Fitting a nanobody to a DUF2459 protein

A tyrosine on a loop of the target sits where all three binding loops of a nanobody converge. The target is a DUF2459 domain-containing protein from Methylococcaceae, and the sequence shown may be just one domain of it. Every structure and outcome here is computed, so even a believable effect on binding remains a prediction.

Target: MLIRPIVFWMACFLCSGCGSSPSALYANGTEQMIIHVVDHGLHTGIVVDARTAAESISGLAFDLTEIGFIEFGWGDRAFYQAESFSLWLAIKALFFPTESVMHVAGLRHHPEHYFRRSDIERILLSKNQVVAMLGFINQSFVRDGQGDLINLGRGLYAYSRFYSATGSYHIFNNCNTWTMEAMSEADVATDSPLALTARGVMRRIRRHQKKLLSGQAEF

Starting nanobody: QVQLVESGGGLAKPGGSLRLSCVATGTISGDYVMGWYRQAPGKDRELVAEISHNGQTEYADSVKGRFTISRDDAKNAVYLQMSDLKSEDTAVYYCNIRNILSFLFLRGQNRYWGQGTRVTVSS

Modelled complex:
């Protein structure tokens, strides 16, 4: 009596479930995310989902309810923070090891909307690749004796900050080589990891993406 | 060569409103962040609000929900609509512009400041 209506309803549900719920079977295997690499002309930035970044990097001073993305960049402290351009600071940054900073920007808008004048590469990665990359980015920050980030003040954009960073900036260790190190942690362009220019970074990423498409087409 | 001219300051009652305007004159090219800072007597200058070239904004916590920043790129102008004014909003308000495209400008200033406009909120 009571069992026949339940069995009929369960049979209809199971048939519908077999035909319409493939997403539940895929949720555990490969979570994928898009990151962006932005070419700003002289340097590059890495844009990541804000919540994923905050899970990997503690102490960033952004309200996650207000933003969807975070951009990270690495560069020379004195050049980025100068009130005006100085040829001496540029020469010093190129030829003498200098202190470095992280530039971190909270983005309310999608990076393609926010950086309309910049070249942008979209890279599809697994969550594990993104977390590995964020591990490298996290290690690029200097922390004080209490484990807090060292905030150096307002960044270049609205809703951005400078933080103290590890490493010495010079012509052979610049924002673009830093970006390629981060890419290498995500297994992107590992066969040609050195790029001194923003254009070089973008070219290596495009080459990597092309190889992936060619490999997929050869099934 | 870039000059910033502020206007719209003055005396207001608590709960009142003012609209600050700042117009940039001279040659401006590239992407700019425009904003307002304020300095009360005996205090350091602090951010009030900023707006990037794509419209993204940042507000000080003390003014969120009361103040609105906007820009008009055709006029090279930035505006601050101040509502629900409080006595702690009493300060000199400074217009600020930052150029973020330093490569094209190998010389010159990356940051420009106005002379300030006084805002007084008292009963």
């Amino acid at each position: 009596m009571l069992i026949r209506p339940i069995v009929f309803w369960m049979a209809c549900f199971l048939c519908s479930g077999c035909g319409s719920s493939p997403s539940a079977l895929y949720a555990n295997g490969t979570e994928q995310m898009i990151i962006h690499v932005v070419d700003h002309g002289l340097h590059t930035g890495i844009v990541v989902d804000a919540r994923t970044a905050a899970e990997s990097i503690s102490g960033l001073a952004f309200d996650l309810t207000e933003i969807g993305f975070i951009e990270f960049g690495w560069g020379d402290r004195a050049f980025y923070q100068a009130e005006s351009f100085s040829l001496w600071l540029a020469i010093k940054a190129l030829f003498f090891p200098t202190e470095s900073v992280m530039h971190v920007a909270g983005l309310r808008h999608h990076p393609e909307h926010y950086f309309r004048r910049s070249d942008i590469e979209r890279i599809l990665l697994s969550k594990n690749q993104v977390v590995a990359m964020l591990g490298f980015i996290n290690q690029s920050f200097v922390r004080d004796g209490q484990g807090d980030l060292i905030n150096l003040g307002r960044g270049l954009y609205a809703y951005s900050r400078f933080y103290s960073a590890t490493g010495s900036y010079h012509i052979f260790n610049n924002c673009n080589t830093w970006t390629m190190e981060a890419m290498s942690e995500a297994d992107v362009a590992t066969d040609s990891p050195l790029a001194l220019t923003a254009r070089g970074v973008m070219r290596r990423i495009r080459r990597h993406q092309k190889k992936l498409l060619s490999g997929q087409a050869e099934f | 060569q870039v000059q910033l001219v502020e206007s719209g300051g003055g005396l207001a009652k608590p709960g009142g409103s003012l609209r600050l305007s700042c117009v940039a004159t001279g040659t401006i090219s590239g992407d700019y962040v425009m904003g307002w800072y304020r300095q009360a007597p005996g205090k350091d200058r602090e951010l009030v609000a900023e707006i990037s070239h794509n419209g993204q904004t940042e507000y000080a916590d003390s003014v969120k929900g009361r103040f609105t920043i906007s820009r008009d790129d055709a006029k090279n102008a930035v505006y601050l609509q101040m509502s629900d004014l409080k006595s702690e909003d009493t300060a000199v308000y400074y217009c600020n512009i930052r150029n973020i495209l330093s490569f094209l400008f190998l010389r010159g200033q990356n940051r420009y400041w106005g002379q300030g406009t006084r805002v007084t909120v008292s009963s």

Numbering runs sequentially along each chain, with no antibody scheme. That tyrosine is the target's Tyr157, and the binder's Val33 in CDR1 and Ile100 in CDR3 start out against it. CDR2 hydrogen-bonds to the backbone next door, while its Glu58 pairs with the target's Arg154 and Arg161. Each variant makes one swap in the working design, the best so far, and is compared with it.

What does F103Y, a hydroxyl added to a CDR3 ring, do? Result: the variant ranks about the same. Phe103 rests against the target's Leu42, whereas the tyrosine only brushes the target's stretch from Phe79 to Ala82. Giving up Leu42 has no clear cost, and the phenylalanine stays.

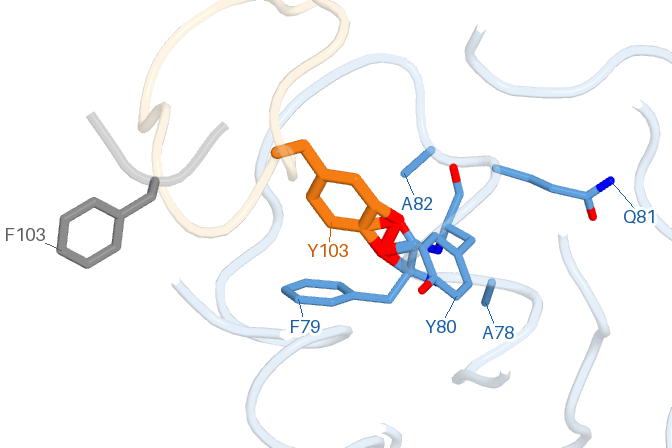
F103Y near the target's Phe79 to Ala82, with the old binder laid onto the new pose; the old side chain is gray, the new one orange and the target blue. Only one of the repeated predictions is pictured each time, with dashes for its possible hydrogen bonds; only those that persist from model to model count as bonds in the text.

How does N54R fare in CDR2? Result: it ranks far worse and is dropped. Asn54 lies against the target's Tyr114, but with arginine the complex has no reliable modelled pose. A long, positive side chain may be hard to fit where a small, neutral amide sits, though no contacts can confirm this.

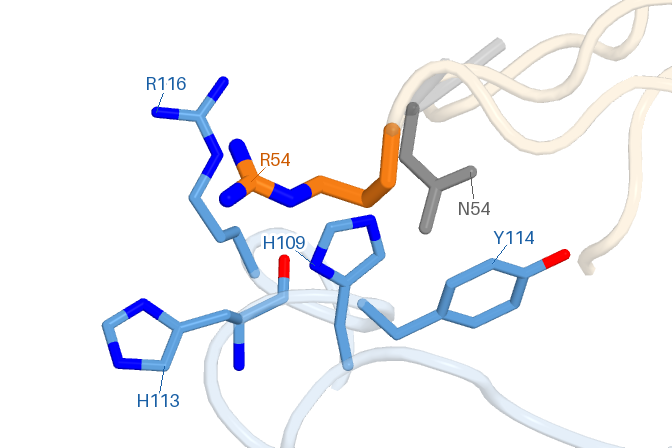
N54R with the target's His109, His113, Tyr114 and Arg116.

What about F105I, trading a CDR3 ring for a branched chain? Result: the prediction is essentially level. Phe105 has no consistent partner, while the isoleucine and its binder neighbor Leu104 both reach the target's Leu42. The extra hydrophobic contact brings no clear benefit, so the swap is not kept.

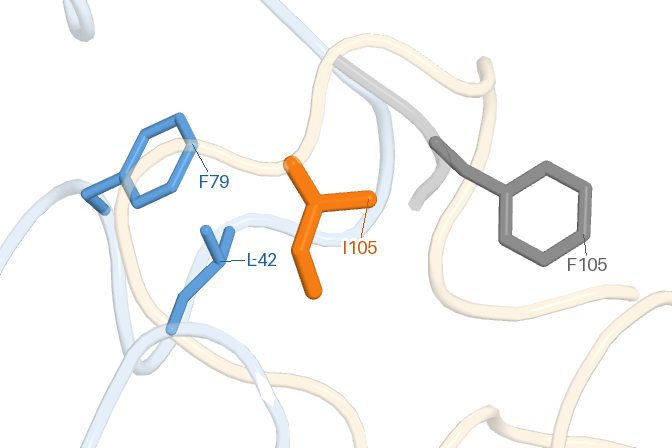
F105I with the target's Leu42 and Phe79, the old binder laid onto the new pose.

Does shortening a polar CDR3 side chain with Q109T matter? Result: the ranking hardly moves. Gln109 grazes the target's Ser84, and threonine grazes Glu83 and Ser84. Neither seems to contribute much in this pose, and glutamine remains.

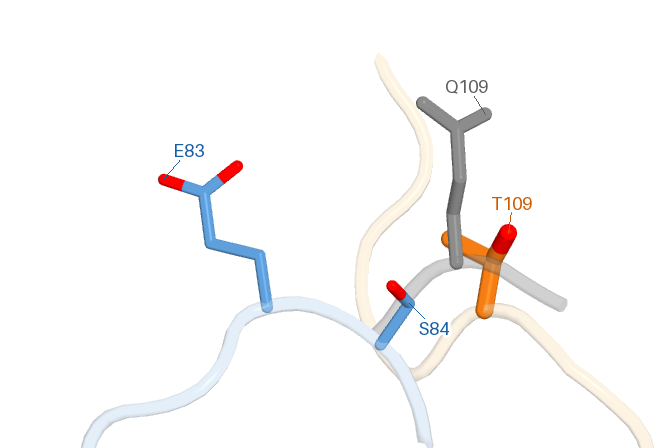
Q109T beside the target's Glu83 and Ser84.

And L106I, which moves a branch point in CDR3? Result: the modelled interface is about as good as before. Leu106 packs against the target's Phe85, which isoleucine only skims. Elsewhere the binder's Glu50 gains a salt bridge to the target's Arg154, so a loss and a gain may cancel. Leucine stays.

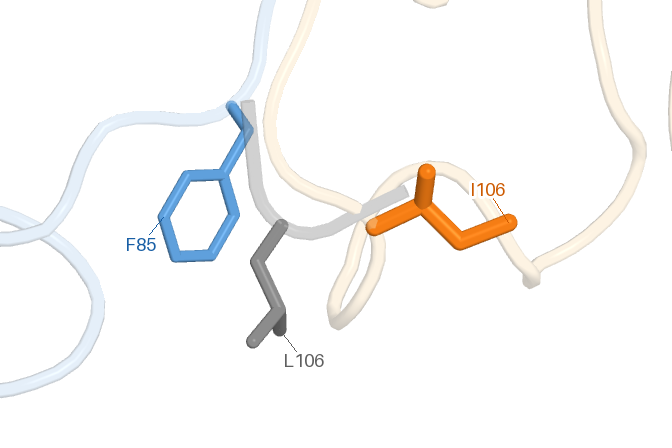
L106I next to the target's Phe85.

What happens when D31W puts a large ring in CDR1? Result: the swap is predicted to weaken binding and is discarded. Asp31 lies against the target's Arg117 and forms a salt bridge with it, while the tryptophan variant yields no dependable pose. Either the added bulk or the loss of negative charge near that arginine could be responsible.

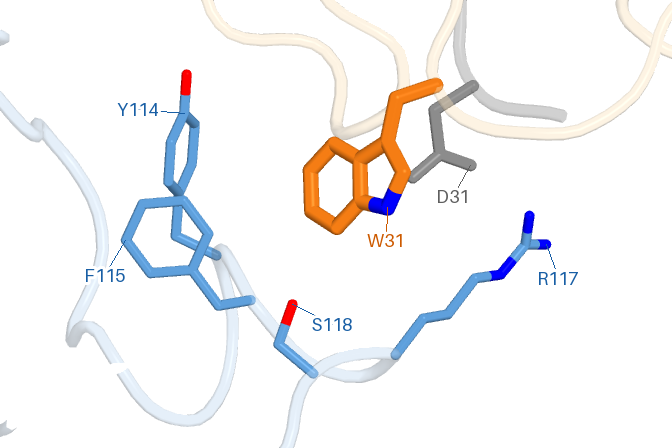
D31W with the target's Tyr114, Phe115, Arg117 and Ser118.

Back in CDR3, how does F103I compare? Result: it comes out neither ahead nor behind. The isoleucine loses the phenylalanine's contact with the target's Leu42 and finds no lasting replacement. As with tyrosine, this suggests that position 103 carries little in the starting pose. The working design is unchanged.

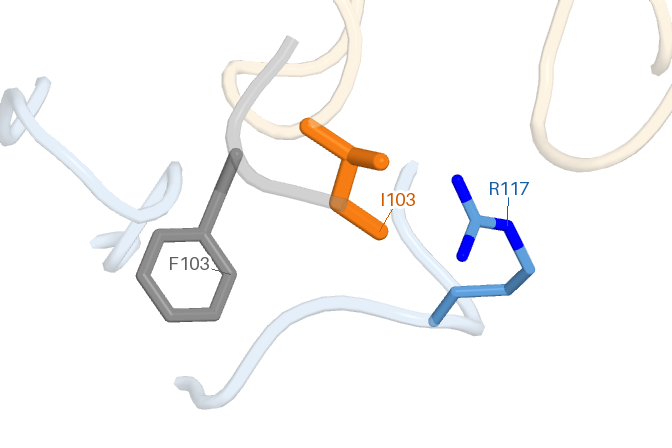
F103I with the target's Arg117, the old binder laid onto the new pose.

What comes of R107M, which removes a positive charge from CDR3? Result: the variant ranks far better and becomes the working design. Arg107 has no stable contact with the target, but methionine settles against His43, Tyr80 and Leu156. The pose shifts too, bringing the binder's Leu101 onto the target's Phe79 and Phe85, and its Ser102 onto Leu42.

Methionine is flexible and uncharged, well suited to lying among rings and a leucine, where burying an arginine's charge would be costly. The likely explanation is that it fills this spot and lets the surrounding loop seat itself, so the gain probably extends beyond one side chain.

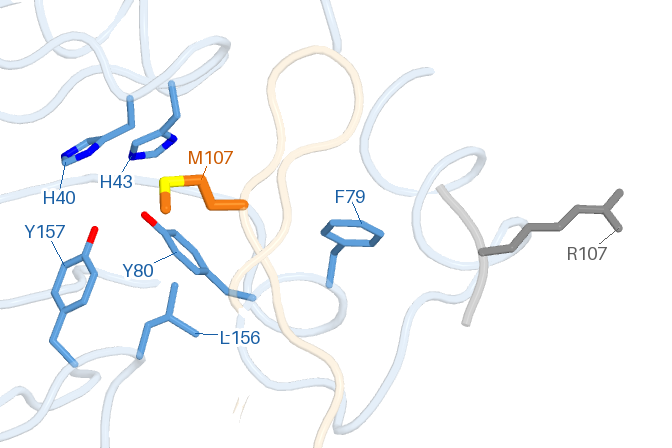
R107M among the target's His40, His43, Phe79, Tyr80, Leu156 and Tyr157, the old binder laid onto the new pose.

How does Q109R do in this shifted CDR3? Result: the modelled interface deteriorates sharply, and glutamine is retained. Gln109 now packs on the target's Leu156 and makes a backbone-to-backbone hydrogen bond with Ser84. Arginine keeps the bond but loses the packing, and the binder's Leu101 comes off the target's Phe79. A longer, charged side chain plausibly disturbs this hydrophobic cluster. The harmless threonine swap came before the shift, when the position was scarcely engaged.

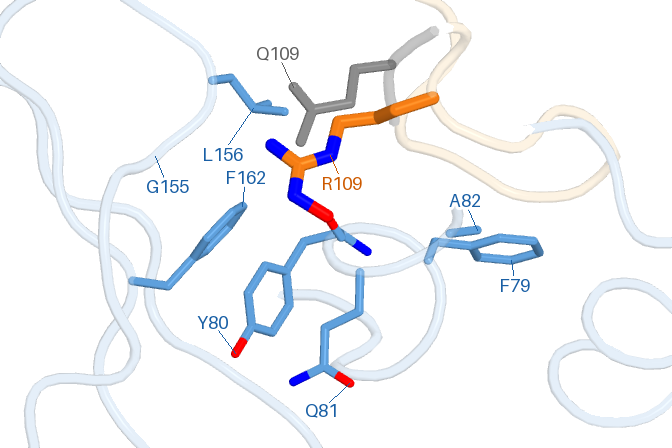
Q109R with the target's Phe79 to Ala82, Gly155, Leu156 and Phe162.

Does G55D, a new negative charge in CDR2, make a difference? Result: no clear change in binding is predicted. Neither glycine nor aspartate holds a contact with the target, so the charge has no partner. The binder's Gln109 picks up the target's Glu83 without evident benefit, and the swap is left behind.

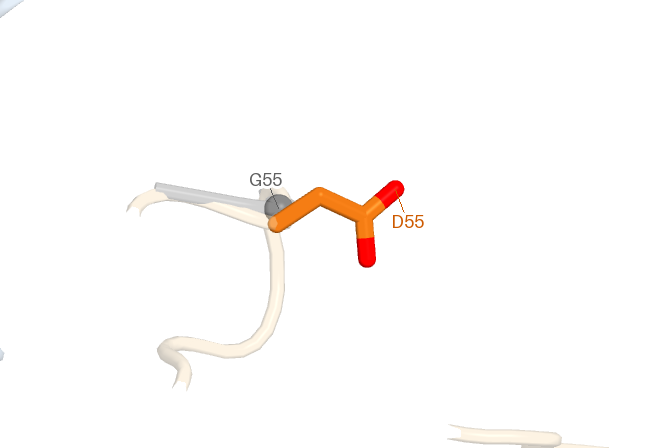
G55D, with no target residue close enough to draw.

What about the same substitution in CDR1, G30D? Result: it comes out ahead in the prediction and joins the working design. Gly30 only grazes the target's Arg117, whereas aspartate lies against it and forms a salt bridge. The binder's Asp31 gives up its own bridge to that arginine and hydrogen-bonds to the target's Tyr157 instead, while Gln109 gains contact with the target's Glu83. The advantage may come from the two aspartates dividing the work, each with its own partner.

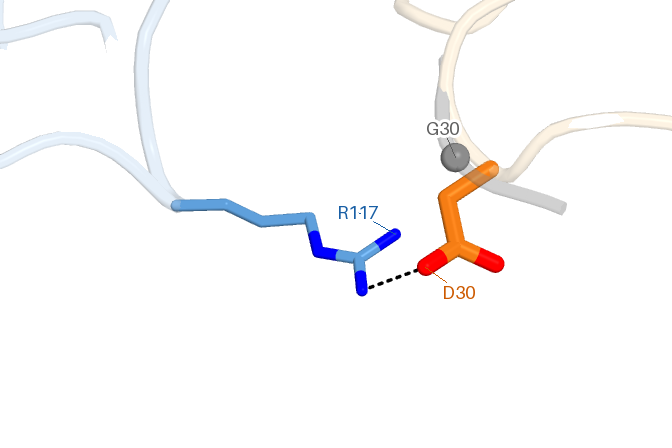
G30D beside the target's Arg117.

Can the target tell two positive residues apart in R111K? Result: the two rank about equally. At this CDR3 position, lysine preserves arginine's packing, salt bridge and backbone hydrogen bond with the target's Glu83. Farther away, the binder's Gln56 trades packing on the target's Arg108 for a hydrogen bond to Tyr114, and Asp30 loses the target's Arg117. The contacts do not explain why that loss goes unpunished, a reason not to credit the Asp30 bridge too firmly. Arginine is kept.

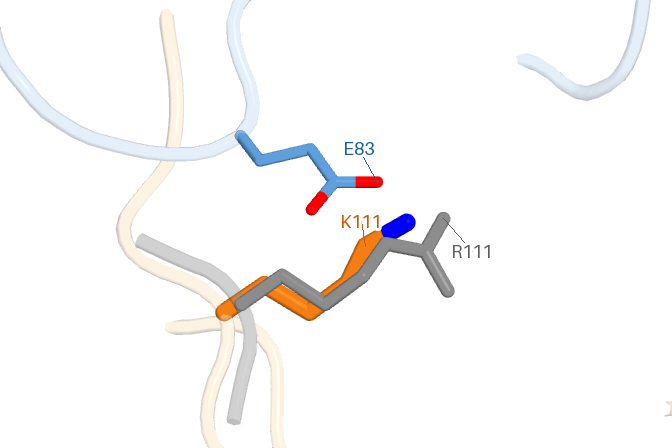
R111K next to the target's Glu83.

What does S102V, a greasier residue in CDR3, achieve? Result: the ranking holds roughly steady. Serine and valine both rest on the target's Leu42, so this contact seems to accept either small side chain. The binder's Asp31 loses its hydrogen bond to the target's Tyr157, with no clear penalty. Serine stays.

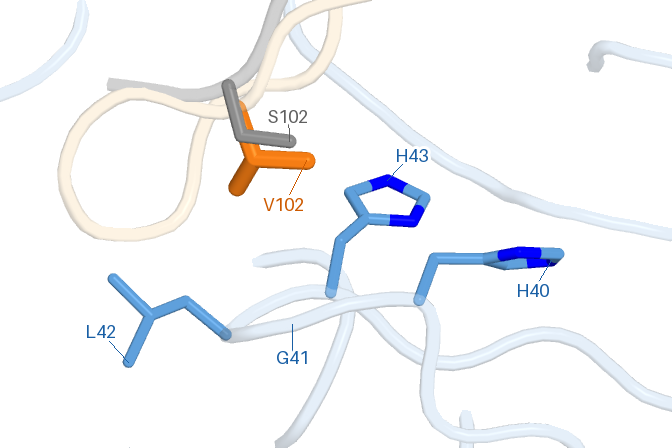
S102V with the target's His40, Gly41, Leu42 and His43.

What follows when G108L adds a side chain right after Met107? Result: the variant ranks worse and is set aside. The binder's Gly108 lightly touches the target's Phe79, Tyr80 and Leu156. Leucine packs on Phe79 and Phe85, but the binder's Leu101 loses Phe79, which suggests that the two compete for the ring. In CDR2, Asn54 loses its hydrogen bond to the backbone of the target's Tyr114, and Gln56 again exchanges the target's Arg108 for Tyr114. The loop may also need glycine's freedom to bend.

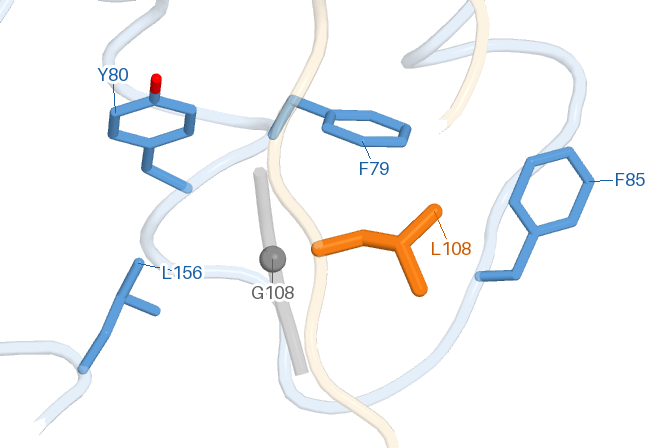
G108L among the target's Phe79, Tyr80, Phe85 and Leu156.

The best design overall is G30D/R107M, which ranks far better than the start and has a confidently predicted interface.

Final nanobody: QVQLVESGGGLAKPGGSLRLSCVATGTISDDYVMGWYRQAPGKDRELVAEISHNGQTEYADSVKGRFTISRDDAKNAVYLQMSDLKSEDTAVYYCNIRNILSFLFLMGQNRYWGQGTRVTVSS

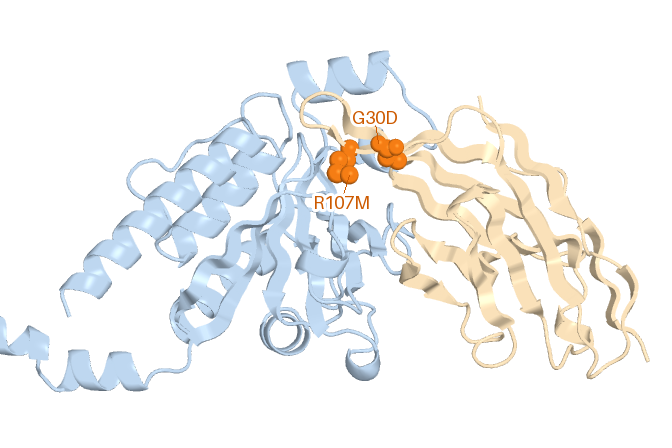
The final complex, with the target pale blue, the binder pale orange and the side chains changed by G30D/R107M as orange spheres.

The predictions favor, above all, a CDR3 that lies on this target's hydrophobic surface. Binder position 107 does best with uncharged, flexible methionine, set against the target's His40, His43, Tyr80 and Leu156. Around it, Leu101 covers the target's Phe79 and Phe85, Phe103 and Leu106 meet the helix bearing Ala90, and Phe105 reaches Ile171 and Leu196. Swaps at 103, 105 and 106 were neutral only in the earlier pose, so that tolerance may no longer hold. The models prefer glycine at binder position 108 and glutamine at 109, and accept serine or valine at 102.

Around that core, the predictions favor complementary polar groups: aspartates at binder positions 30 and 31 for the target's Arg117 and Tyr157, and arginine or lysine at 111 for its Glu83. In CDR2, Asn54 sits against the target's Tyr114, while Ser52, Gln56 and Glu58 bond to the target's backbone and Glu58 pairs with Arg154 and Arg161, although those three binder residues were never varied. The choices to avoid, by these predictions, are arginine at binder positions 54, 107 and 109, tryptophan at 31, and a leucine at 108 that may crowd a ring already covered.